Side-chain replacements in a minibinder against a Corynebacterium FeoA-like protein

The starting design was an 86-residue minibinder that lay with its first strand paired against a strand of the target, a ferrous iron transporter FeoA-like domain-containing protein from Corynebacterium. All structures and binding outcomes described here were predicted by computation, and none was measured.

Target: MLSLFSIPVGHSCVLQHVGEEFLSRPMRQRMAELGLRAGTHIAICQKTAGGGRVLRIGNTRYAVDKDTSKQLMVAAGEN

Starting design: QKYRKYDVFASSPKSAYKIIKKIVEESPSEYVPITLYLKDKGNSEKIFKLQLSDSDSIEDTGNGRKTLKLEDSKKFLDELEKFLKQ

In silico complex, binder last:
């Protein structure tokens, strides 16, 4: 199982689960409310300094820093 | 006049700043609403609402709102960095 951090820009993935030891419960609940749930297709649009990622889910943009991206466990997807 | 909204999740003020800097630097001069979910000490989060527009503003839940003009984007990024370190 891969983390989102390992997915190259321009590629997509499918969220499998969110790690529970680093991310707080309020933050995990917020992610789920915003649509970052198991089965969600995520496209990696850009990298930022320090290893962050800008993401797209449908018409919505998200961004995660490096440490957060390592907690998003994914399967590699097809476009 | 709304542009694409961003929901940002970050584990430190430094990493939050780097992400928001990228978004601001790539944004046009119109609206860029950003909600930052910053991991706080322990198992909590802080929520910052940032609105980049002709009348730019920074708002911390509980601290009020700051407004900076977009064409002064270096000053906006400097103020953002100070704001996140509080």
């Amino acid at each position: 199982m891969l983390s989102l951090f390992s997915i190259p820009v321009g590629h997509s993935c499918v969220l499998q689960h969110v790690g529970e030891e680093f991310l707080s419960r309020p933050m995990r609940q917020r992610m789920a409310e915003l649509g970052l749930r198991a089965g969600t297709h995520i496209a990696i649009c850009q990298k930022t300094a320090g290893g962050g990622r800008v993401l797209r889910i449908g018409n919505t943009r998200y961004a995660v820093d490096k440490d957060t991206s390592k907690q998003l466990m994914v399967a590699a997807g097809e476009n | 006049q709304k542009y694409r909204k961003y929901d940002v999740f970050a584990s430190s003020p430094k990493s939050a700043y780097k992400i928001i800097k990228k978004i601001v630097e790539e944004s046009p001069s119109e609206y860029v609403p950003i909600t930052l979910y910053l991991k706080d000490k322990g198992n909590s989060e802080k929520i910052f609402k940032l609105q980049l527009s002709d009348s730019d503003s920074i708002e911390d839940t509980g601290n009020g709102r700051k407004t900076l003009k977009l064409e002064d984007s270096k000053k906006f990024l400097d103020e953002l960095e100070k704001f996140l370190k509080q």

Binder D7 and F9 made backbone hydrogen bonds with target R61, A63 and D65, and the F9 ring rested among target M27, R30, M31, L34, L36 and V64. Binder S11 and S15 hydrogen-bonded to target D65. The binder's first helix lay against target T48 and A49, while its E45 formed a salt bridge with target R30. Each variant was built from, and compared with, the best design so far, called the reference. All replacements were in the binder.

1. A10F/K18E/K22E/N43K ranked far lower than the starting design. No reliable binding mode was found. A10 had sat against target D65, the two helix lysines against target A49 and T48, and loop residue N43 at the fringe. A phenyl ring may have been too large for position 10, but its effect was not isolated.

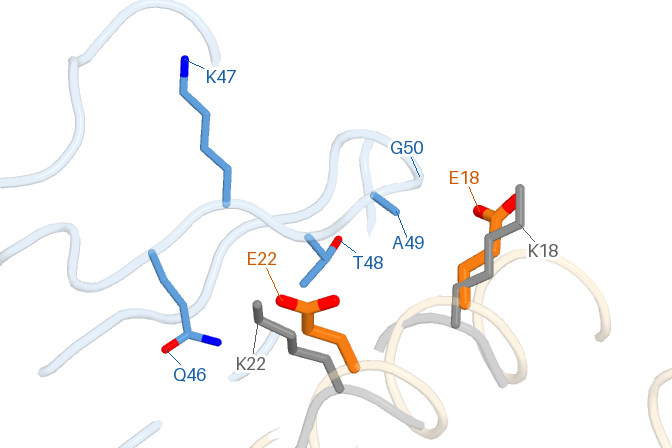
K22E and K18E near target Q46, T48 and A49, with old side chains in gray, new ones in orange and target residues in blue. In every panel, a dashed line is a polar contact in that particular model; the description keeps to bonds found in a majority of the models.

2. With R4T/L38H/S44F, predicted affinity fell sharply. T4 kept contact with target R61 without the like-charge pairing, H38 only grazed target M27, as leucine had, and F44 found no stable partner. Binder E45 lost its salt bridge, and S11 left target F22. These indirect losses may reflect a disturbed binder fold or loop.

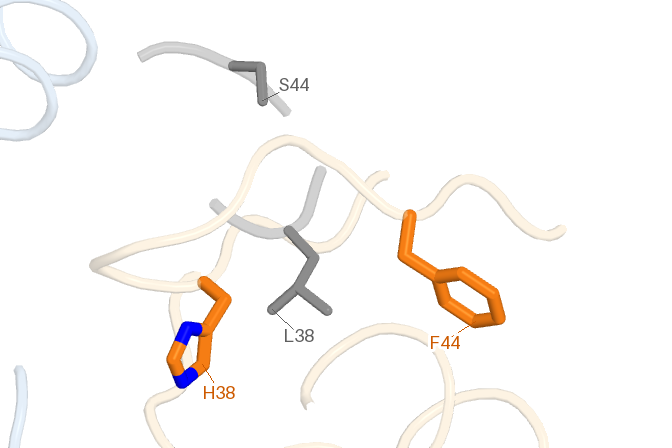
S44F and L38H, with the old binder laid onto the new pose and no target residue near enough to draw.

3. Y6F/Y37H/S44I was expected to be a weaker binder. F6 added contacts with target V54 and Y62, H37 in the second strand exchanged target L34 for M27, and I44 made no lasting contact. Binder D7 lost its backbone bond to target R61, so the wider packing may have come at the expense of strand pairing.

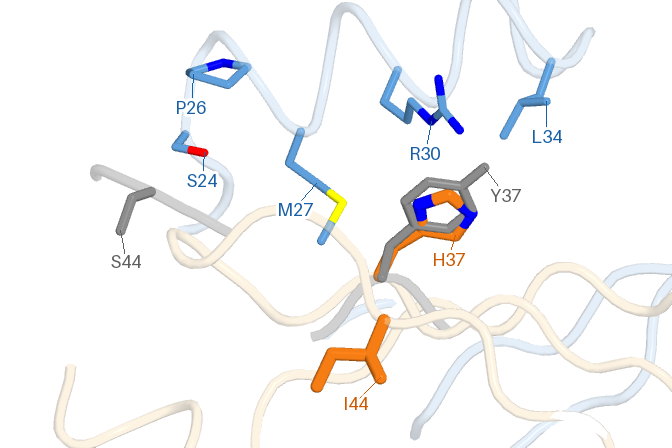
Y37H and S44I with target S24, P26, M27, R30 and L34.

4. Y6N/F9N/L38A/N43S ranked much lower, and the complex could not be modelled reliably. Y6 had leaned on target R61, whereas L38 and N43 had been marginal. Asparagine is small and polar, and probably could not substitute for the F9 ring among the target's methionines and leucines.

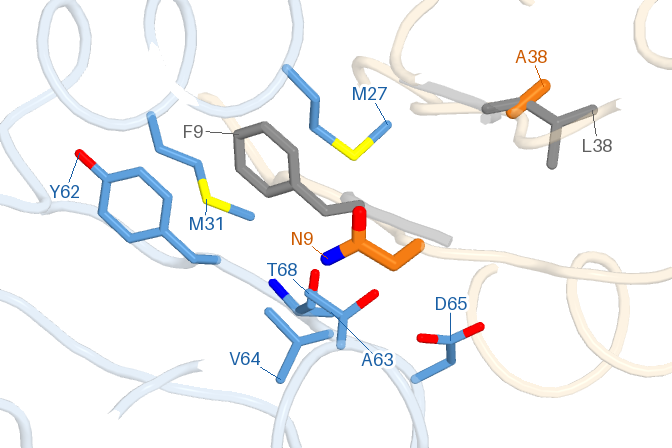
F9N and L38A near target M27, M31, Y62 and V64, with the variant laid onto the earlier design's pose.

5. Predicted affinity fell with R4Y/S15D/N43Y. Y4 still met target R61, and Y43 had no persistent partner. In the first helix, D15 put a negative charge beside target D65 in place of the serine's hydrogen bond, a likely source of repulsion. Binder Y37 gained a hydrogen bond to target R30, but E45 lost its salt bridge.

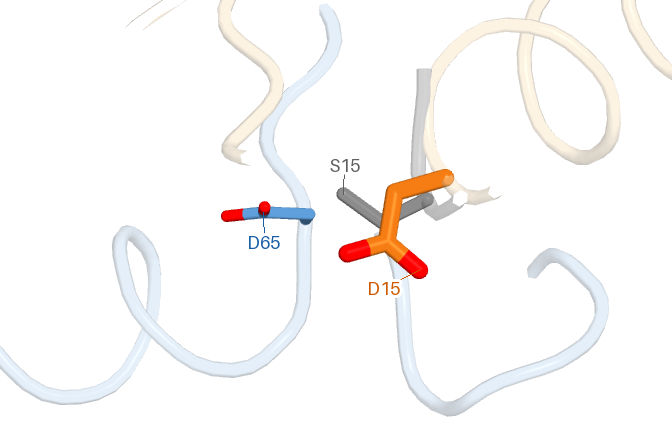
S15D beside target D65.

6. F9W/K18M/I19N was expected to bind far more weakly. Its placement on the target was uncertain. Tryptophan may have been too bulky for the F9 site, while asparagine removed the nonpolar surface that I19 had offered target T48, V64 and D65. The effect of M18, where lysine had touched target A49, was unresolved.

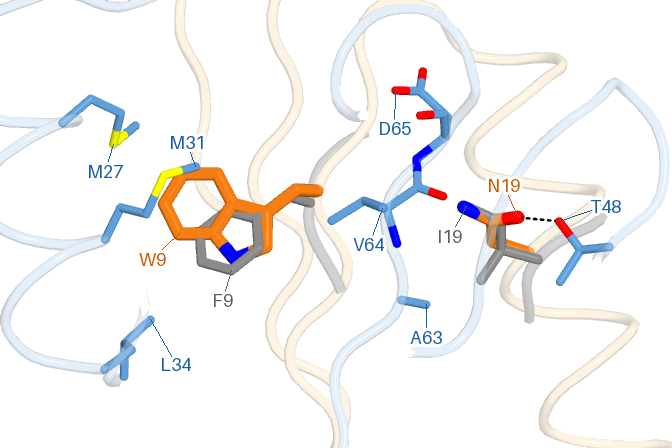
F9W and I19N with target M27, M31, L34, T48 and V64.

7. F9Q/S44Y/I47D ranked far below the reference and gave no dependable complex. Glutamine brought a polar amide to the largely hydrophobic F9 site, a plausible mismatch. S44 and I47 had scarcely reached the target, although aspartate at position 47 could also have destabilized the binder's third strand.

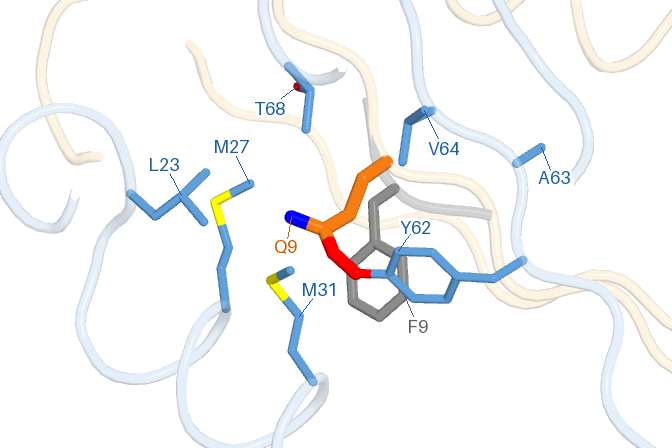
F9Q with target M27, M31, Y62 and V64.

8. S11R/E45L/D78E lowered predicted affinity. R11 gained a salt bridge with target D67 and a hydrogen bond to the backbone of target F22, but gave up the serine's side-chain bond to target D65. L45 kept the packing on target P26 and M27 without the salt bridge, and position 78 stayed off the interface. The new charge pair apparently did not offset the losses.

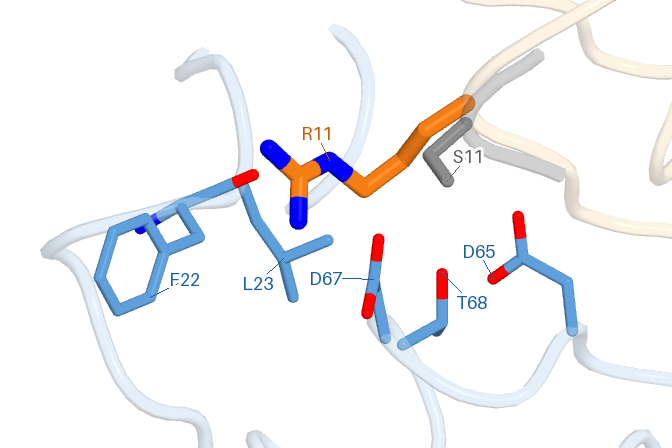
S11R with target F22, L23, D65 and D67.

9. For K5L/S15A/L38H, the predicted fall in affinity was large. No trustworthy pose emerged. Alanine lacks the hydroxyl through which S15 had bonded to target D65, which offered one explanation. K5 and L38 had only brushed target R61 and M27, but replacing them might have affected the binder's own sheet.

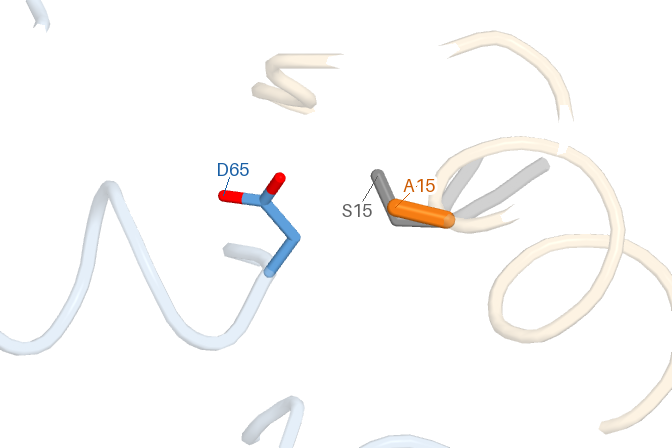
S15A beside target D65.

10. Y6W/S11E/Y37W ranked much lower. E11 lost the side-chain bond to target D65 and placed its charge near target D67, probably a poor fit to this acidic loop. W6 spread onto target V54 and A63, while W37 kept target R30 but lost L34. Binder D7 gained a salt bridge with target R30 but lost its backbone bond to target R61.

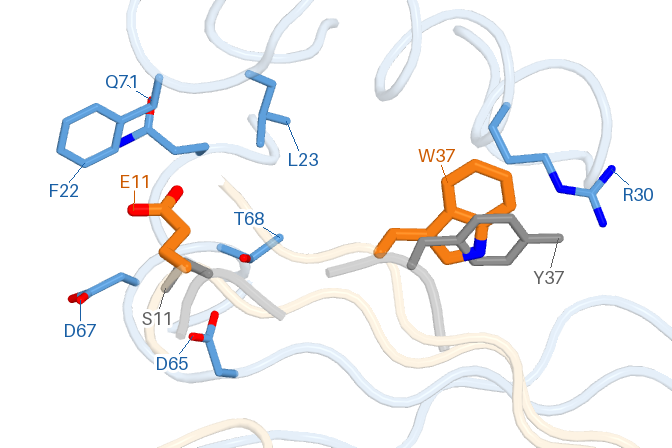
S11E and Y37W with target F22, R30, D65 and D67.

11. A weaker binder was predicted for K18E/I19P/K22E/N43H. E18 still met target A49, E22 kept target T48 and bonded to Q46, and H43 made no steady contact. P19 lost the isoleucine's packing on target T48 and V64, and proline may also have distorted the helix. The binder's backbone bond to target R61 and the salt bridge from its E45 both disappeared.

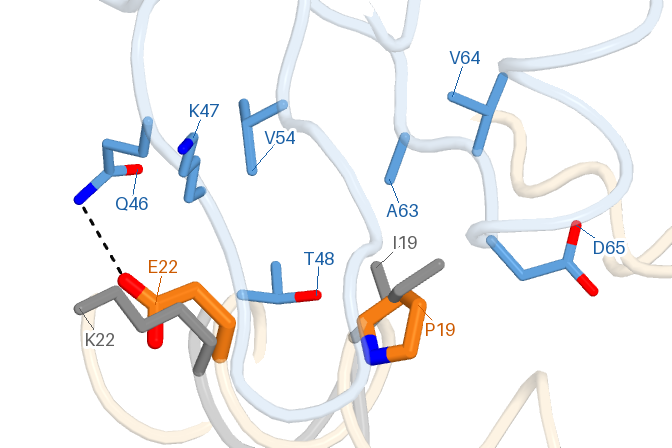
I19P and K22E with target Q46, T48, V64 and D65.

12. Y6H/K18R/K22R/L38A ranked far lower, with no credible docking arrangement. The arginines preserved the helix's charge opposite target T48 and A49, while H6 and A38 shrank side chains in the binder's sheet. The former contacts, including that of Y6 with target R61, did not explain so large a fall.

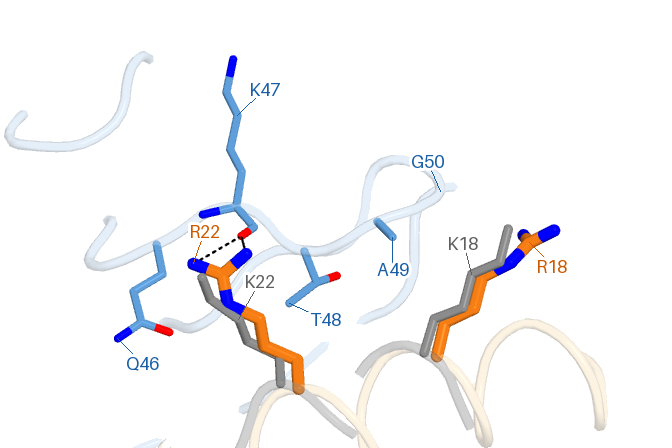
K22R and K18R near target Q46, T48 and A49.

13. Predicted affinity dropped steeply with F9I/S11P/S44D/K46I. The binder could not be placed with confidence. Isoleucine kept position 9 hydrophobic but lacked the ring's reach, and proline has neither the backbone NH nor the hydroxyl available to S11 for bonding target D65. Either could have mattered, whereas S44 and K46 had offered little or no contact.

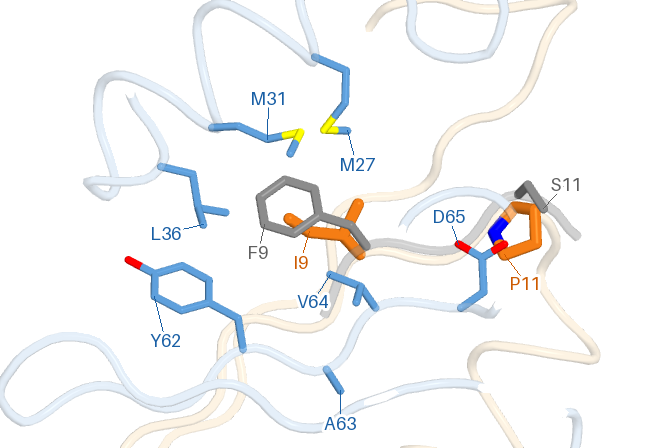
F9I and S11P with target M27, M31, Y62 and D65.

14. K5W/S11Y/K22S was expected to be a much weaker binder. W5 stayed peripheral, and S22 kept target T48 while adding a hydrogen bond to the backbone of target A49. Y11 lay against target F22, D65 and D67 but lost the side-chain bond to D65, and binder I19 left target T48. The ring seemed a poor substitute for the small hydroxyl side chain.

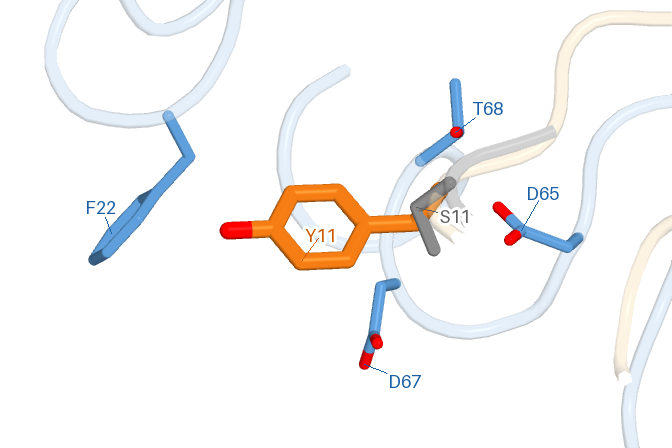
S11Y with target F22, D65 and D67.

15. D7E/F9I/A10N/K39R ranked far lower. No convincing complex was obtained. The first three replacements lay along the strand that had paired with target R61 to D65, and K39 had touched target F22. Loss of the F9 ring was again a plausible cause, though not a separable one.

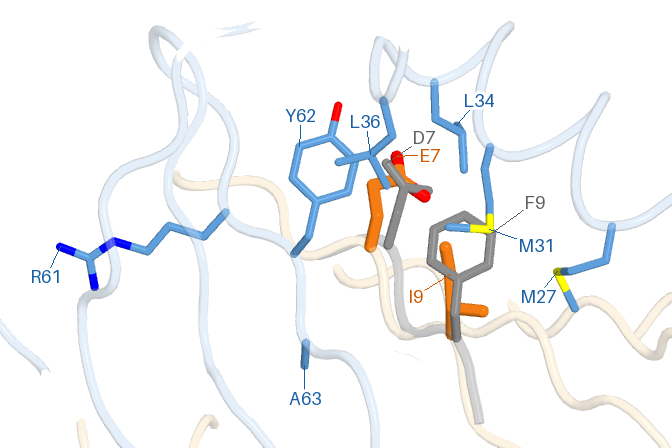
F9I and D7E with target M27, M31, L34, R61 and Y62.

16. With K5R/D7I/S44N/E45M, predicted affinity rose, and this variant became the reference. I7 kept the aspartate's backbone bonds and its contacts with target L34 and Y62, which a nonpolar, strand-favoring residue probably suited better. N44 gained a backbone hydrogen bond to target S24. M45 gave up the salt bridge but packed against target P26, M27 and R30, and R5 remained marginal. Binder F9 exchanged target L34 for Y62, and Y37 bonded to target R30. No single replacement could be credited.

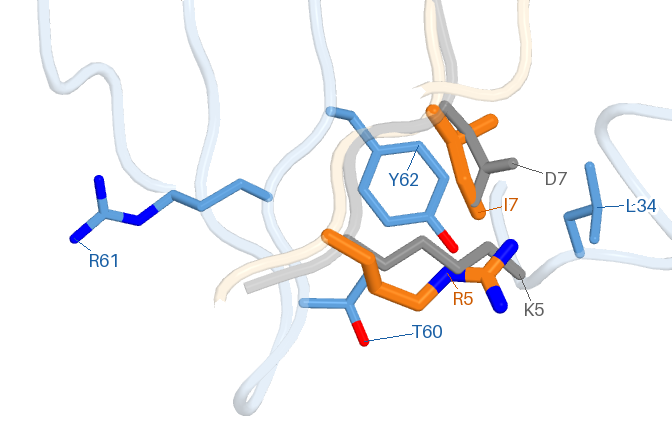
D7I and K5R with target L34, T60, R61 and Y62.

17. R4W/F9H/I19L/K39V ranked far below the new reference. H9 preserved the backbone bonds but touched only target M31 and T68, losing M27, L36, Y62 and V64, which suggested that a smaller, polar ring filled the site poorly. L19 kept the isoleucine's contacts and added target A63. W4 left target R61, and the short V39 no longer reached target F22 or M27.

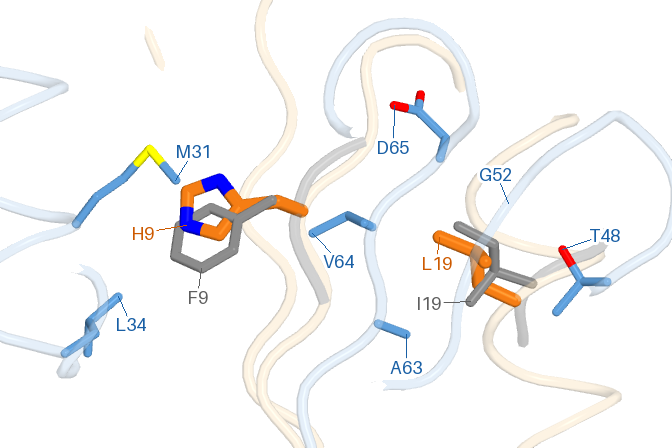
F9H and I19L with target M31, L34, T48 and V64.

18. K18E/K22S/L70S was expected to be a stronger binder and was carried forward as the reference. E18 met target A49 as lysine had. S22 stayed on target T48 and hydrogen-bonded to the backbone of target A49, perhaps helping to seat the helix, though that bond had also appeared in lower-ranked variant 14. Position 70 remained off the interface. Binder S11 left target F22 and bonded to D67, while F9 regained target L34 and lost L36. The contributions could not be separated.

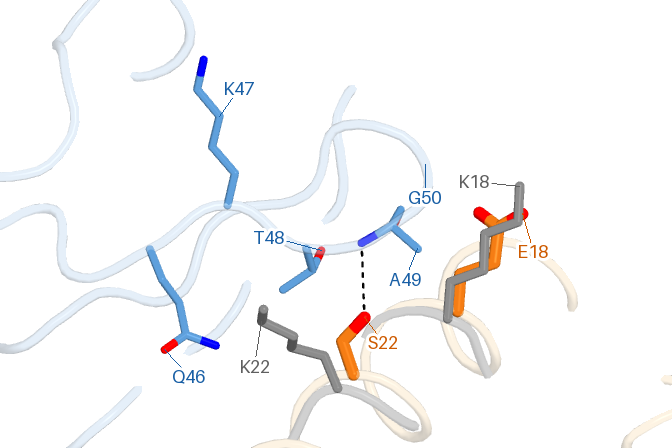
K22S and K18E near target Q46, T48 and A49.

19. Predicted affinity fell with R5Q/F9I/I23L/S27N. I9 kept the backbone bonds but packed only against target T68, abandoning M27, R30, M31, L34 and Y62, and binder N44 lost its bond to target S24. Q5 and L23 hardly met the target, and N27 had no stable contact. The vacated hydrophobic site was the likeliest explanation.

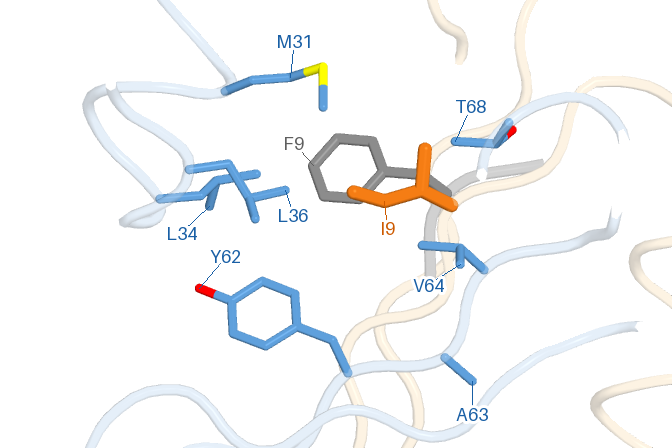
F9I with target M31, L34, Y62 and T68.

The best design overall was variant 18, which carried K5R/D7I/K18E/K22S/S44N/E45M/L70S. It ranked far higher than the start, and its interface was predicted with confidence.

Final design: QKYRRYIVFASSPKSAYEIIKSIVEESPSEYVPITLYLKDKGNNMKIFKLQLSDSDSIEDTGNGRKTLKSEDSKKFLDELEKFLKQ

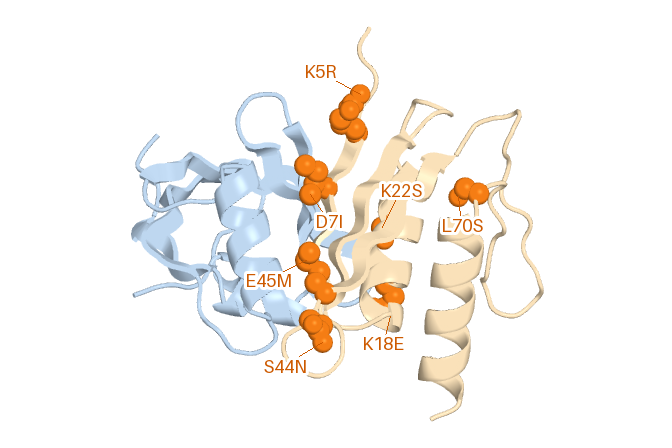
The final complex, with the target in pale blue, the binder in pale orange and side chains that differ from the start as orange spheres.

Because replacements always came in groups, the preferences of this target are inferences. The predictions favored a binder strand paired through positions 7 and 9 with the backbone of target R61, A63 and D65, with phenylalanine at position 9 against target M27, M31, L34 and Y62. Every variant replacing that ring, whether with a polar, aliphatic or larger residue, ranked lower. They also favored serines at binder positions 11 and 15 to bond with target D65, a small A10 alongside, and retention of Y6, I19, Y37 and K39.

The higher-ranked designs brought nonpolar I7 to target L34 and Y62, nonpolar M45 to target P26 and M27, and polar N44 to target S24, and the best added a small S22 beside target T48 and A49. The predictions argued against acidic side chains facing target D65 and D67, bulk at binder position 11, large hydrophobic residues at position 44, and proline at positions 11 and 19.